An arginine sits in a short loop between two helical stretches, with an aspartate beside it, and our antibody reaches for it with both chains. It belongs to our target, a DUF7673 domain-containing protein from Pseudomonadaceae.

Here is the target: MGRSISATLAKALAYQLQRPAIVIAGEQALHRLIPVALRDSGQSRVIGRLLLNLYDGSAYPFDLTELRLLDLELFEDSLRVLMLDYSPEVNVHERVPNGTAIWQRLIALWAPAAVTK

And here is the starting antibody Fv: VH: EVKLVESGGGLVKPGGSLKLSCAASGFTFSDYLMSWVRQSPEKRLEWVAEVWVITSKKYYPDTVTGRFTISRDNAKNILYLEMSSLRSEDTAMYYCTRDIDAKDSDRALAYWGQGTLVTVSA VL: DILLTQSPASLSASVGETVTITCRASENVLNELAWYQQKQGKSPQLLVYNADNLFEGVPSRFSGSGSDTQFSLKINTLQPEDFGTYYCQHFLILPETFGGGTKLEIK

Folding the sequences together gives this model.
Amino acid sequence: MGRSISATLAKALAYQLQRPAIVIAGEQALHRLIPVALRDSGQSRVIGRLLLNLYDGSAYPFDLTELRLLDLELFEDSLRVLMLDYSPEVNVHERVPNGTAIWQRLIALWAPAAVTK
Amino acid sequence: EVKLVESGGGLVKPGGSLKLSCAASGFTFSDYLMSWVRQSPEKRLEWVAEVWVITSKKYYPDTVTGRFTISRDNAKNILYLEMSSLRSEDTAMYYCTRDIDAKDSDRALAYWGQGTLVTVSA
Amino acid sequence: DILLTQSPASLSASVGETVTITCRASENVLNELAWYQQKQGKSPQLLVYNADNLFEGVPSRFSGSGSDTQFSLKINTLQPEDFGTYYCQHFLILPETFGGGTKLEIK
Repeated sequence: MGRSISATLAKALAYQLQRPAIVIAGEQALHRLIPVALRDSGQSRVIGRLLLNLYDGSAYPFDLTELRLLDLELFEDSLRVLMLDYSPEVNVHERVPNGTAIWQRLIALWAPAAVTK
Repeated sequence: EVKLVESGGGLVKPGGSLKLSCAASGFTFSDYLMSWVRQSPEKRLEWVAEVWVITSKKYYPDTVTGRFTISRDNAKNILYLEMSSLRSEDTAMYYCTRDIDAKDSDRALAYWGQGTLVTVSA
Repeated sequence: DILLTQSPASLSASVGETVTITCRASENVLNELAWYQQKQGKSPQLLVYNADNLFEGVPSRFSGSGSDTQFSLKINTLQPEDFGTYYCQHFLILPETFGGGTKLEIK
């Protein structure tokens, strides 16, 4: 008995089957992270800068070591959003109601001064 | 026990200036987002200023931008609102408010002072 | 600016009744909505934050619900001390506007 599907193909098929659940979990995590990012805290800055990076990575670089500052639940939600954004069907701000206004606010709060020029 | 006490209200002519104070006690003042909210004679509530903790940024609605300035003195635990170019529509009860938790993800105006009345009349 | 429209503008009810007050947002505000009670001659007092979280010390007969653009405040088993004016406020983006209020009168 031999395998009819390579290990690489089997992983791709498993991912396709998991994608709907990844999207649900990622969008729920995004809904939890957005209110945190709109607050006035050190964790808010980290999450806000992560969300800006996912929106436009060339304009808003992100230091991955800042994730170490997050409480565990916020870190896990950040990972869920990264899983969602691995093969995005739409830009991250399009997954959230009123996303254009939210990301304009995130830019005003957390974008580096040179980028906001 | 959180306590906020406003003062400095009064009668002023249009075009005049006034400086409101809010004495705060019962919490670590410097840790909290603080705001000013006014209530018109028609009982409409309007947010008019807030000052953030981490960024120290100050925000205002268009109705008061350029005329009102919020500031805080963390050493004295006093929040201020400097008002200039006052108009009749600025007549209101002015409340000092503290946010529910400026260090956490939640926003709500959890504590309010008793208010100080500002009347702008010729 | 996000406009918050409260309904009804005024309401009369008897002690022991259950009432529901609504707040509709002109744009989606996620769960970033608070409810306040203002009794005659007093400052507003926080009741609910994040749409459905009851602030400490608030009686459990109060509850908030809704999300996005439609929110409700429910008062079960009305008590005489519940009369006053109720306001909603959002915190999604600036300005953080209030609703126009709902006046609750007890028959």

H: marks the heavy chain, L: marks the light chain, and target residues have no prefix. Numbering runs sequentially along each chain. Every structure and outcome we discuss comes from computation, and none from a laboratory measurement.

That arginine is R39, and it starts out in a salt bridge with L:E32. CDR-H2 offers backbone hydrogen bonds to its neighbour D40, while CDR-L3 lies against the helix carrying A101, I102 and R105. We compare each design with its parent, the best design so far.

## Design 1: both CDR3 loops

H:K103L/L:L92H on the target: a large predicted impairment. In the parent, H:K103 only grazes D40 and S41, while L:L92 rests against I102. Putting a polar histidine against isoleucine could be costly, but the variant cannot be placed reliably, and we cannot separate the replacements. We keep the parent.

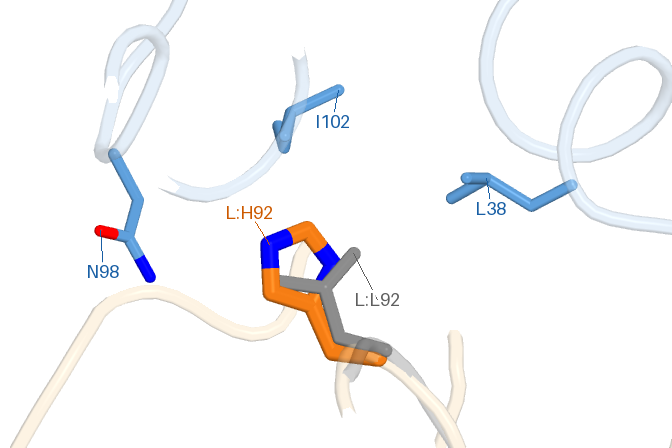
L:L92H, laid onto the parent's pose near L38, N98 and I102, with the old side chain gray, the new one orange and target residues blue. In every panel, a dashed line is a polar contact in that particular model; the discussion ignores those that don't recur across predictions.

## Design 2: an isomer in CDR-L3

Once L:I93L is made, the predicted interaction with the target is greatly strengthened. Both side chains lie against A101 and R105, so the partners alone don't explain the gain. Leucine branches one carbon farther from the backbone, which may fit this helix better. Elsewhere, H:D104 gains contact with V36 and Q43, and H:K57 loses its hydrogen bond to the A108 backbone. This becomes our parent.

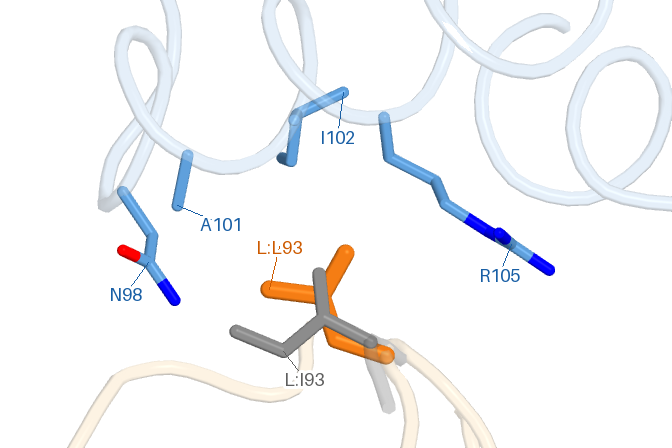
L:I93L beside target residues N98, A101, I102 and R105.

## Design 3: neighbours in CDR-H2

The H:I54K/H:T55L variant shows better predicted binding. At H:54, lysine keeps the backbone hydrogen bond and packing with D40, but lets go of S41. At H:55, leucine trades a backbone hydrogen bond to D40 for packing against it, and still touches W110. A larger hydrophobic group may suit that tryptophan, and a positive charge may suit the aspartate, though neither is tested alone. We carry both forward.

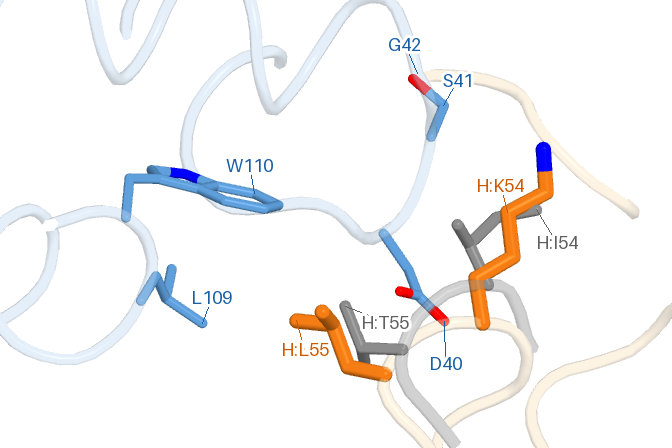
H:I54K/H:T55L with target residues D40, S41, G42, L109 and W110.

## Design 4: facing R39

If H:R107K goes ahead, we expect the parent to be roughly matched as a binder. H:R107, in CDR-H3, leans on R39, bringing like charges close together. Lysine keeps the contact without that close approach, but it is still positive, which may be why little changes. The parent stays.

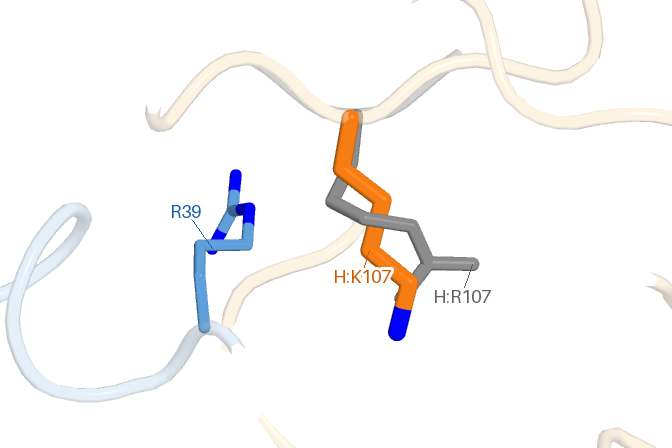
H:R107K next to the target's R39.

## Design 5: CDR-H2 and CDR-L1

H:K54Y/L:N31K on the target: a probable improvement, as modelled. Where lysine touches only D40, tyrosine spreads across D40, S41, G42, R45 and W110, with the backbone hydrogen bond intact. L:31 has no stable contact before or after. The broad ring, spanning the loop and nearby helices, is the likelier explanation, although this pair doesn't isolate it. Both replacements enter the new parent.

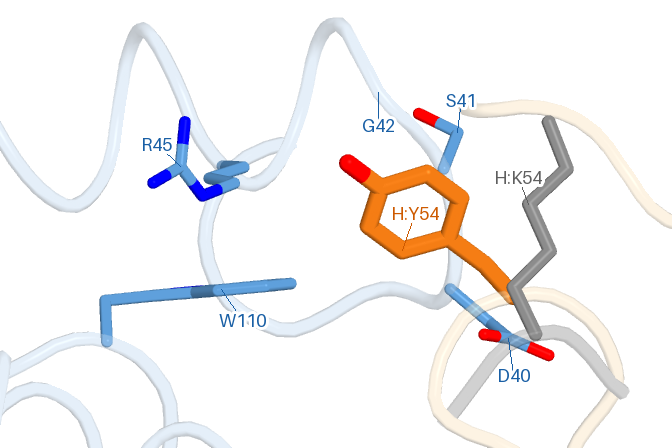
H:K54Y among target residues D40, S41, G42, R45 and W110.

## Design 6: moving the ring

Once H:Y54R/H:L55F is made, the modelled interaction is undermined. Arginine holds on to D40 and S41 but gives up G42, R45 and W110. Phenylalanine at H:55 reaches R45 and W110, yet lacks the backbone hydrogen bond to D40 that leucine makes in this parent. Apparently a ring next door cannot stand in for the tyrosine. We take neither replacement.

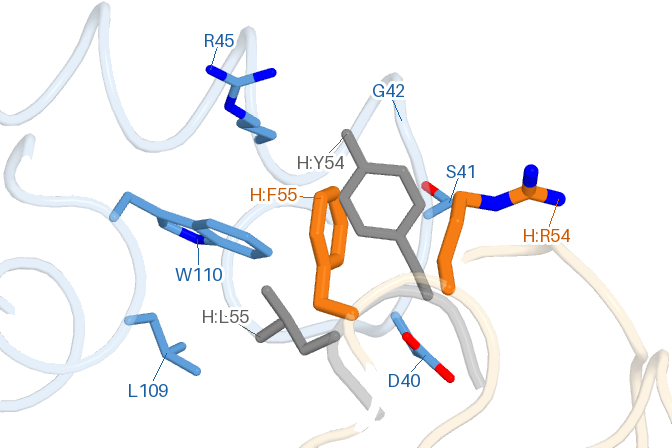
H:Y54R/H:L55F with target residues D40, S41, G42, R45, L109 and W110.

## Design 7: threonine in CDR-L3

The L:L93T variant shows far poorer predicted binding. Leucine sits against A101 and R105, whereas threonine, shorter and more polar, hardly reaches them. Notice that the heavy chain shifts too: H:L55 loses D40 and W110, while H:W52 picks up W110, and H:K57 and H:Y59 pick up L109. This suggests that L:L93 helps seat the whole Fv. We keep the leucine.

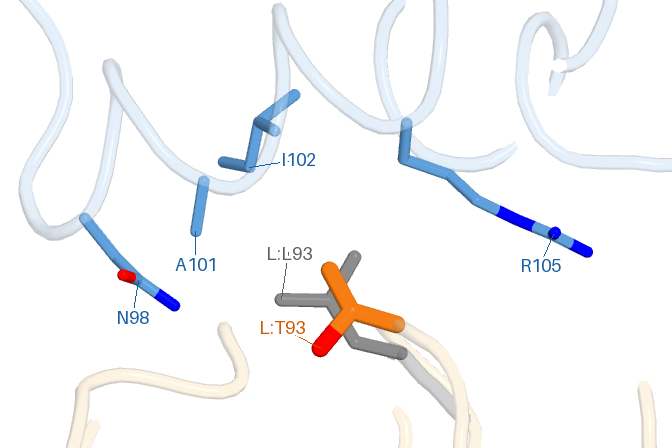
L:L93T beside target residues N98, A101, I102 and R105.

## Design 8: two light-chain loops

If L:N28F/L:L93A goes ahead, the parent is predicted to be much the better binder. In CDR-L1, phenylalanine keeps the contact with P97 and adds N98. Alanine, however, has no lasting hold on the target, and H:L55 again comes away from D40 and W110. The resemblance to design 7 points toward the missing leucine, without clearing the phenylalanine. Both replacements are dropped.

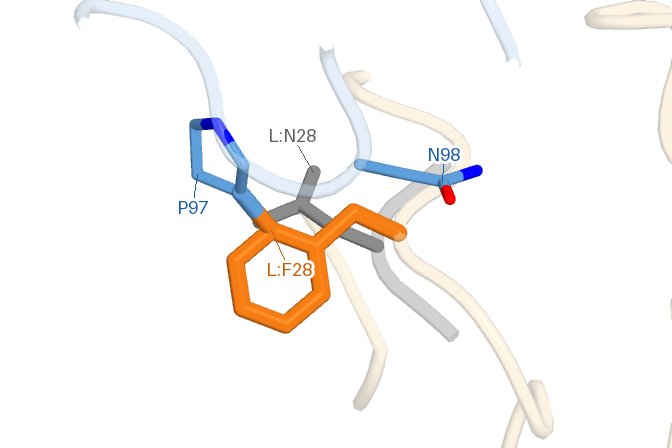
L:N28F near the target's P97 and N98.

## Design 9: aliphatic exchanges

H:V53L/L:L30I on the target: a probable wash in the predictions. H:53 bonds to D40 through its backbone, which leucine supplies just as valine does. At L:30, isoleucine stays on I34 and P35 and adds H31. Both positions keep their hydrophobic character, and the added contact brings no evident gain. The parent stands.

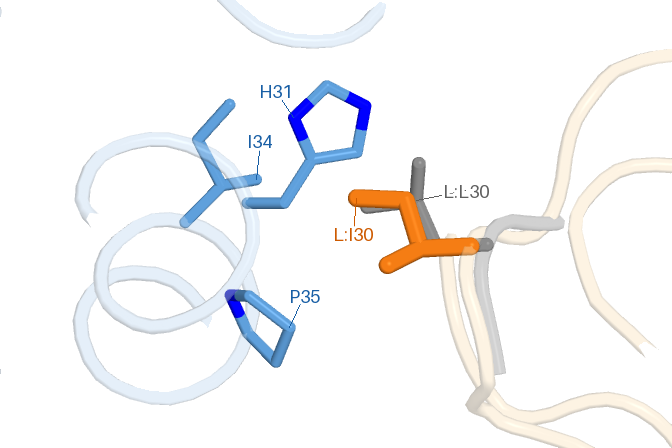
L:L30I with target residues H31, I34 and P35.

## Design 10: an acid and a valine

Once H:K103D/L:L93V is made, the computed interaction is severely undermined. Neither residue at H:103 engages the target steadily. Valine at L:93 touches I102 in place of A101 and R105, and H:L55 once more loses D40 and W110. Valine is hydrophobic but short and, like isoleucine and threonine, branched near the backbone, so reach and shape probably matter here. We stay with the parent.

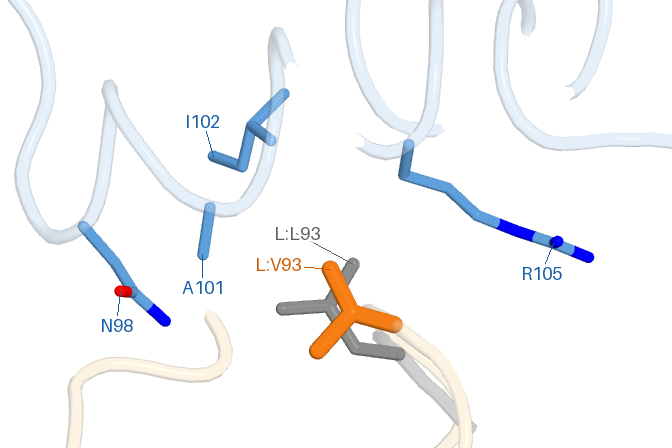
L:L93V beside target residues N98, A101, I102 and R105.

## Design 11: a charge opposite R105

The H:Y59E variant shows essentially unchanged binding in the prediction. This CDR-H2 tyrosine lies against R105, and glutamate turns that contact into a salt bridge. Meanwhile H:K57 gains L109, but H:D104 and H:S105 lose their backbone hydrogen bonds to R39. Those losses, or the cost of stripping water from the charges, may cancel the benefit. We retain the tyrosine.

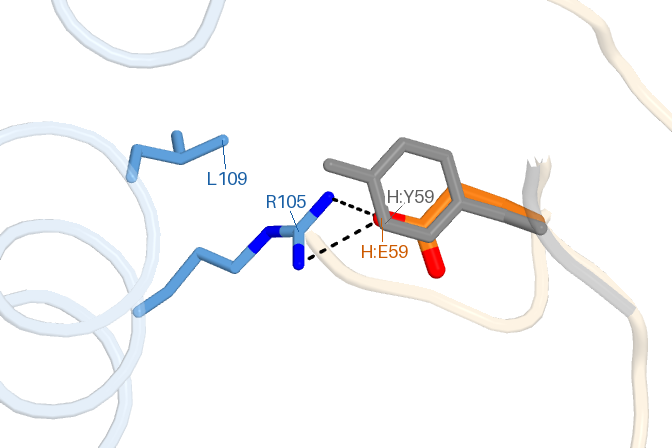
H:Y59E near the target's R105 and L109.

## Design 12: CDR-H2 and CDR-L3

If H:Y54K/L:L93T goes ahead, we expect the parent to be the better binder by a wide margin. Lysine retains the backbone hydrogen bond to D40 but none of the tyrosine's packing. Threonine leaves A101 and R105 and merely brushes N98 and I102. Since L:L93T is already very costly alone, we cannot say how much the lysine adds. Neither is kept.

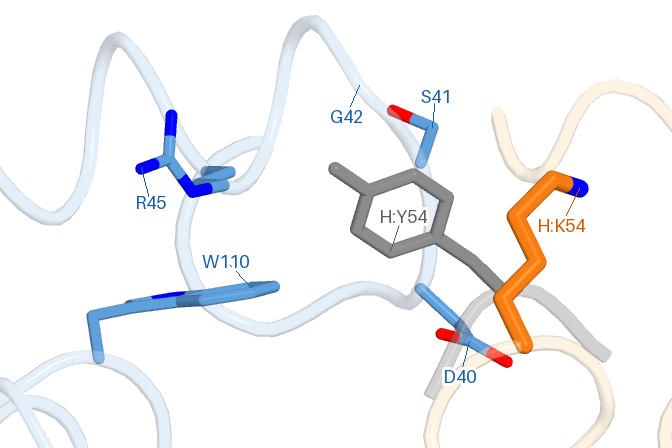
H:Y54K among target residues D40, S41, G42, R45 and W110.

## Design 13: hydrophobic groups by the arginines

H:R107I/L:L94F on the target: a large impairment, as computed. Isoleucine scarcely reaches R39, where arginine makes real contact, and H:D104 slips off V36. At L:94, phenylalanine meets R105 just as leucine does. Lost support around R39 or an awkwardly bulky ring could be responsible, but the contacts don't settle which. The parent remains.

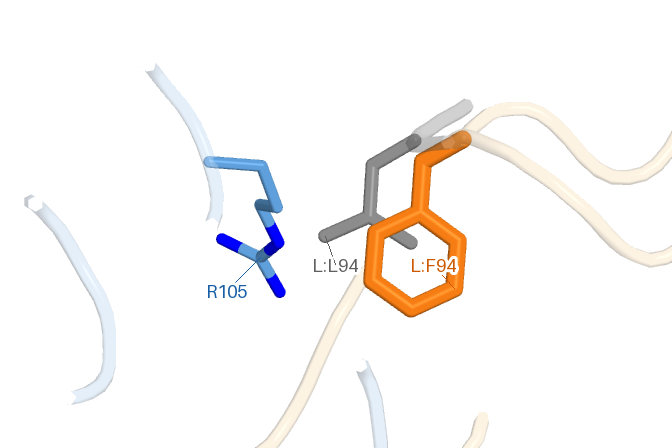
L:L94F next to the target's R105.

## Design 14: CDR-H2 and CDR-H3

Once H:Y59W/H:K103L is made, the predicted interaction is preserved at about the parent's level. Tryptophan keeps R105 and extends to L109, while H:103 goes from no stable contact to skimming D40 and S41. We adopt neither, but think back to design 1. H:K103L is tolerated here, which casts suspicion on L:L92H there, although the backgrounds differ.

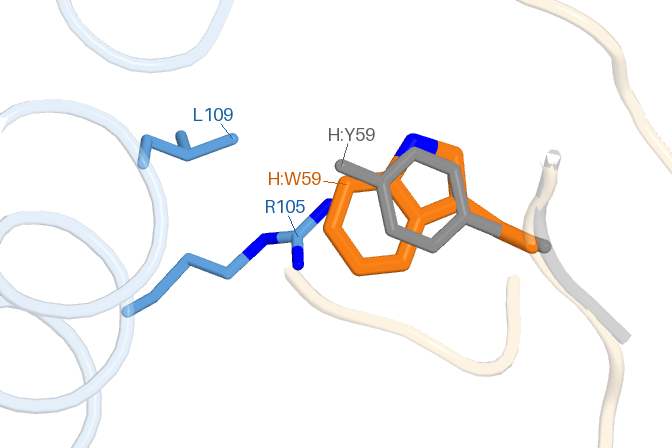
H:Y59W near the target's R105 and L109.

## Design 15: a longer acid

The H:D106E variant shows about the same modelled binding. Aspartate and glutamate both sit at the fringe of R39. With the charge conserved and the contact so slight, an extra methylene in this part of CDR-H3 seems to have little to act on. We keep the aspartate.

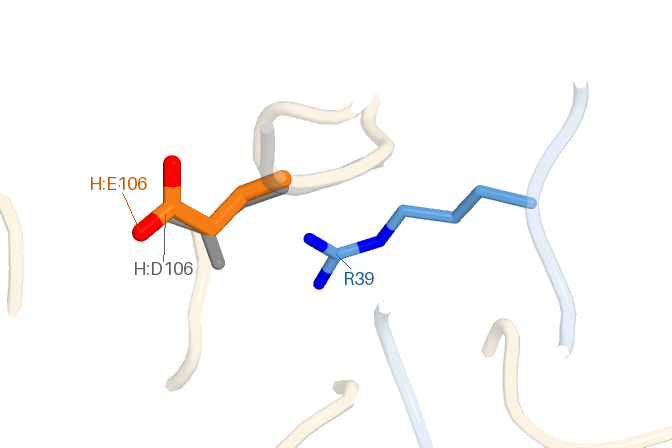
H:D106E near the target's R39.

## Design 16: a lysine in CDR-H3

If H:A102K goes ahead, the parent is predicted to be matched as a binder. Neither alanine nor lysine makes a persistent contact with the target, so the added length and charge presumably find no partner. The parent is unchanged.

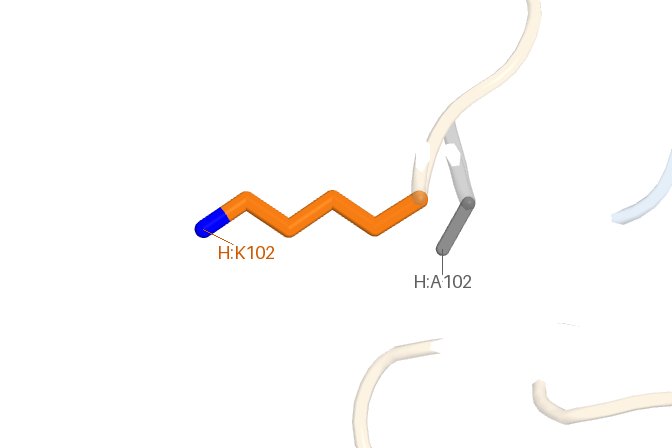
H:A102K, with no target residue close enough to be drawn.

## Design 17: around R39 and D40

H:Y54N/H:R107E on the target: a predicted impairment. Glutamate forms a salt bridge with R39, and asparagine adds a hydrogen bond to the D40 backbone. But the tyrosine's contacts with S41, G42, R45 and W110 disappear, and H:D104 loses both its packing against V36 and its hydrogen bond to Q43. The new polar bonds apparently don't repay those losses, so we keep the parent.

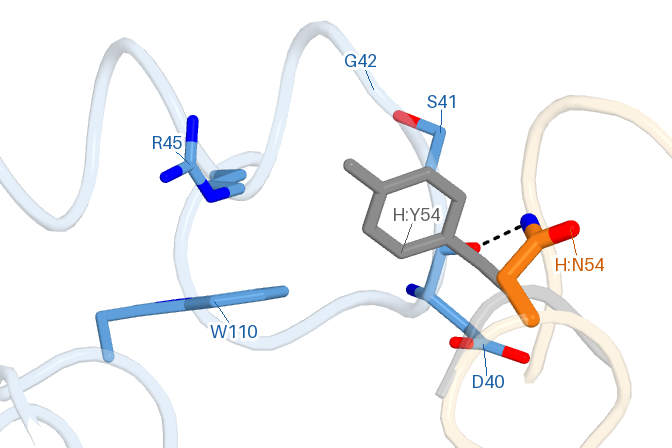
H:Y54N among target residues D40, S41, G42, R45 and W110.

## What this target wants

Our best overall is design 5, which carries H:I54Y/H:T55L/L:N31K/L:I93L relative to the start. It is predicted to bind far better than the starting antibody, with a confidently modelled interface.

Here is its sequence: VH: EVKLVESGGGLVKPGGSLKLSCAASGFTFSDYLMSWVRQSPEKRLEWVAEVWVYLSKKYYPDTVTGRFTISRDNAKNILYLEMSSLRSEDTAMYYCTRDIDAKDSDRALAYWGQGTLVTVSA VL: DILLTQSPASLSASVGETVTITCRASENVLKELAWYQQKQGKSPQLLVYNADNLFEGVPSRFSGSGSDTQFSLKINTLQPEDFGTYYCQHFLLLPETFGGGTKLEIK

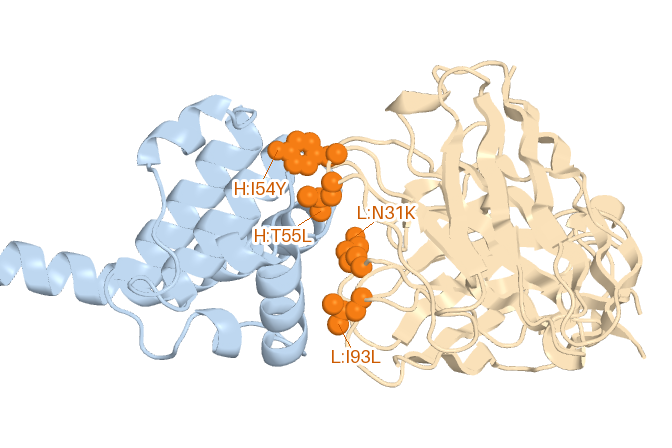
The whole final complex, with the target pale blue, the binder pale orange and side chains that differ from the start as orange spheres.

Most clearly, the predictions favor leucine at L:93, against A101 and R105. Isoleucine and threonine do far worse in direct comparisons, as do the pairs containing alanine or valine. They also favor keeping the flanking leucines, L:L92 on I102 and L:L94 on R105, though that evidence comes from paired replacements.

In CDR-H2, they favor a backbone that hydrogen-bonds to D40, with tyrosine at H:54 reaching across to R45 and W110, and leucine at H:55 beside W110. Around R39, the best design keeps H:W52 and the L:E32 salt bridge, both untested, along with a long side chain at H:107, where arginine and lysine do equally well. There appears to be latitude at H:53, H:59, H:102, H:103, H:106 and L:30.

So, going by these predictions, avoid shortening L:93 or branching it near the backbone, be wary of rings on either side of it, and avoid trading the broad packing of H:Y54 for an extra hydrogen bond or salt bridge.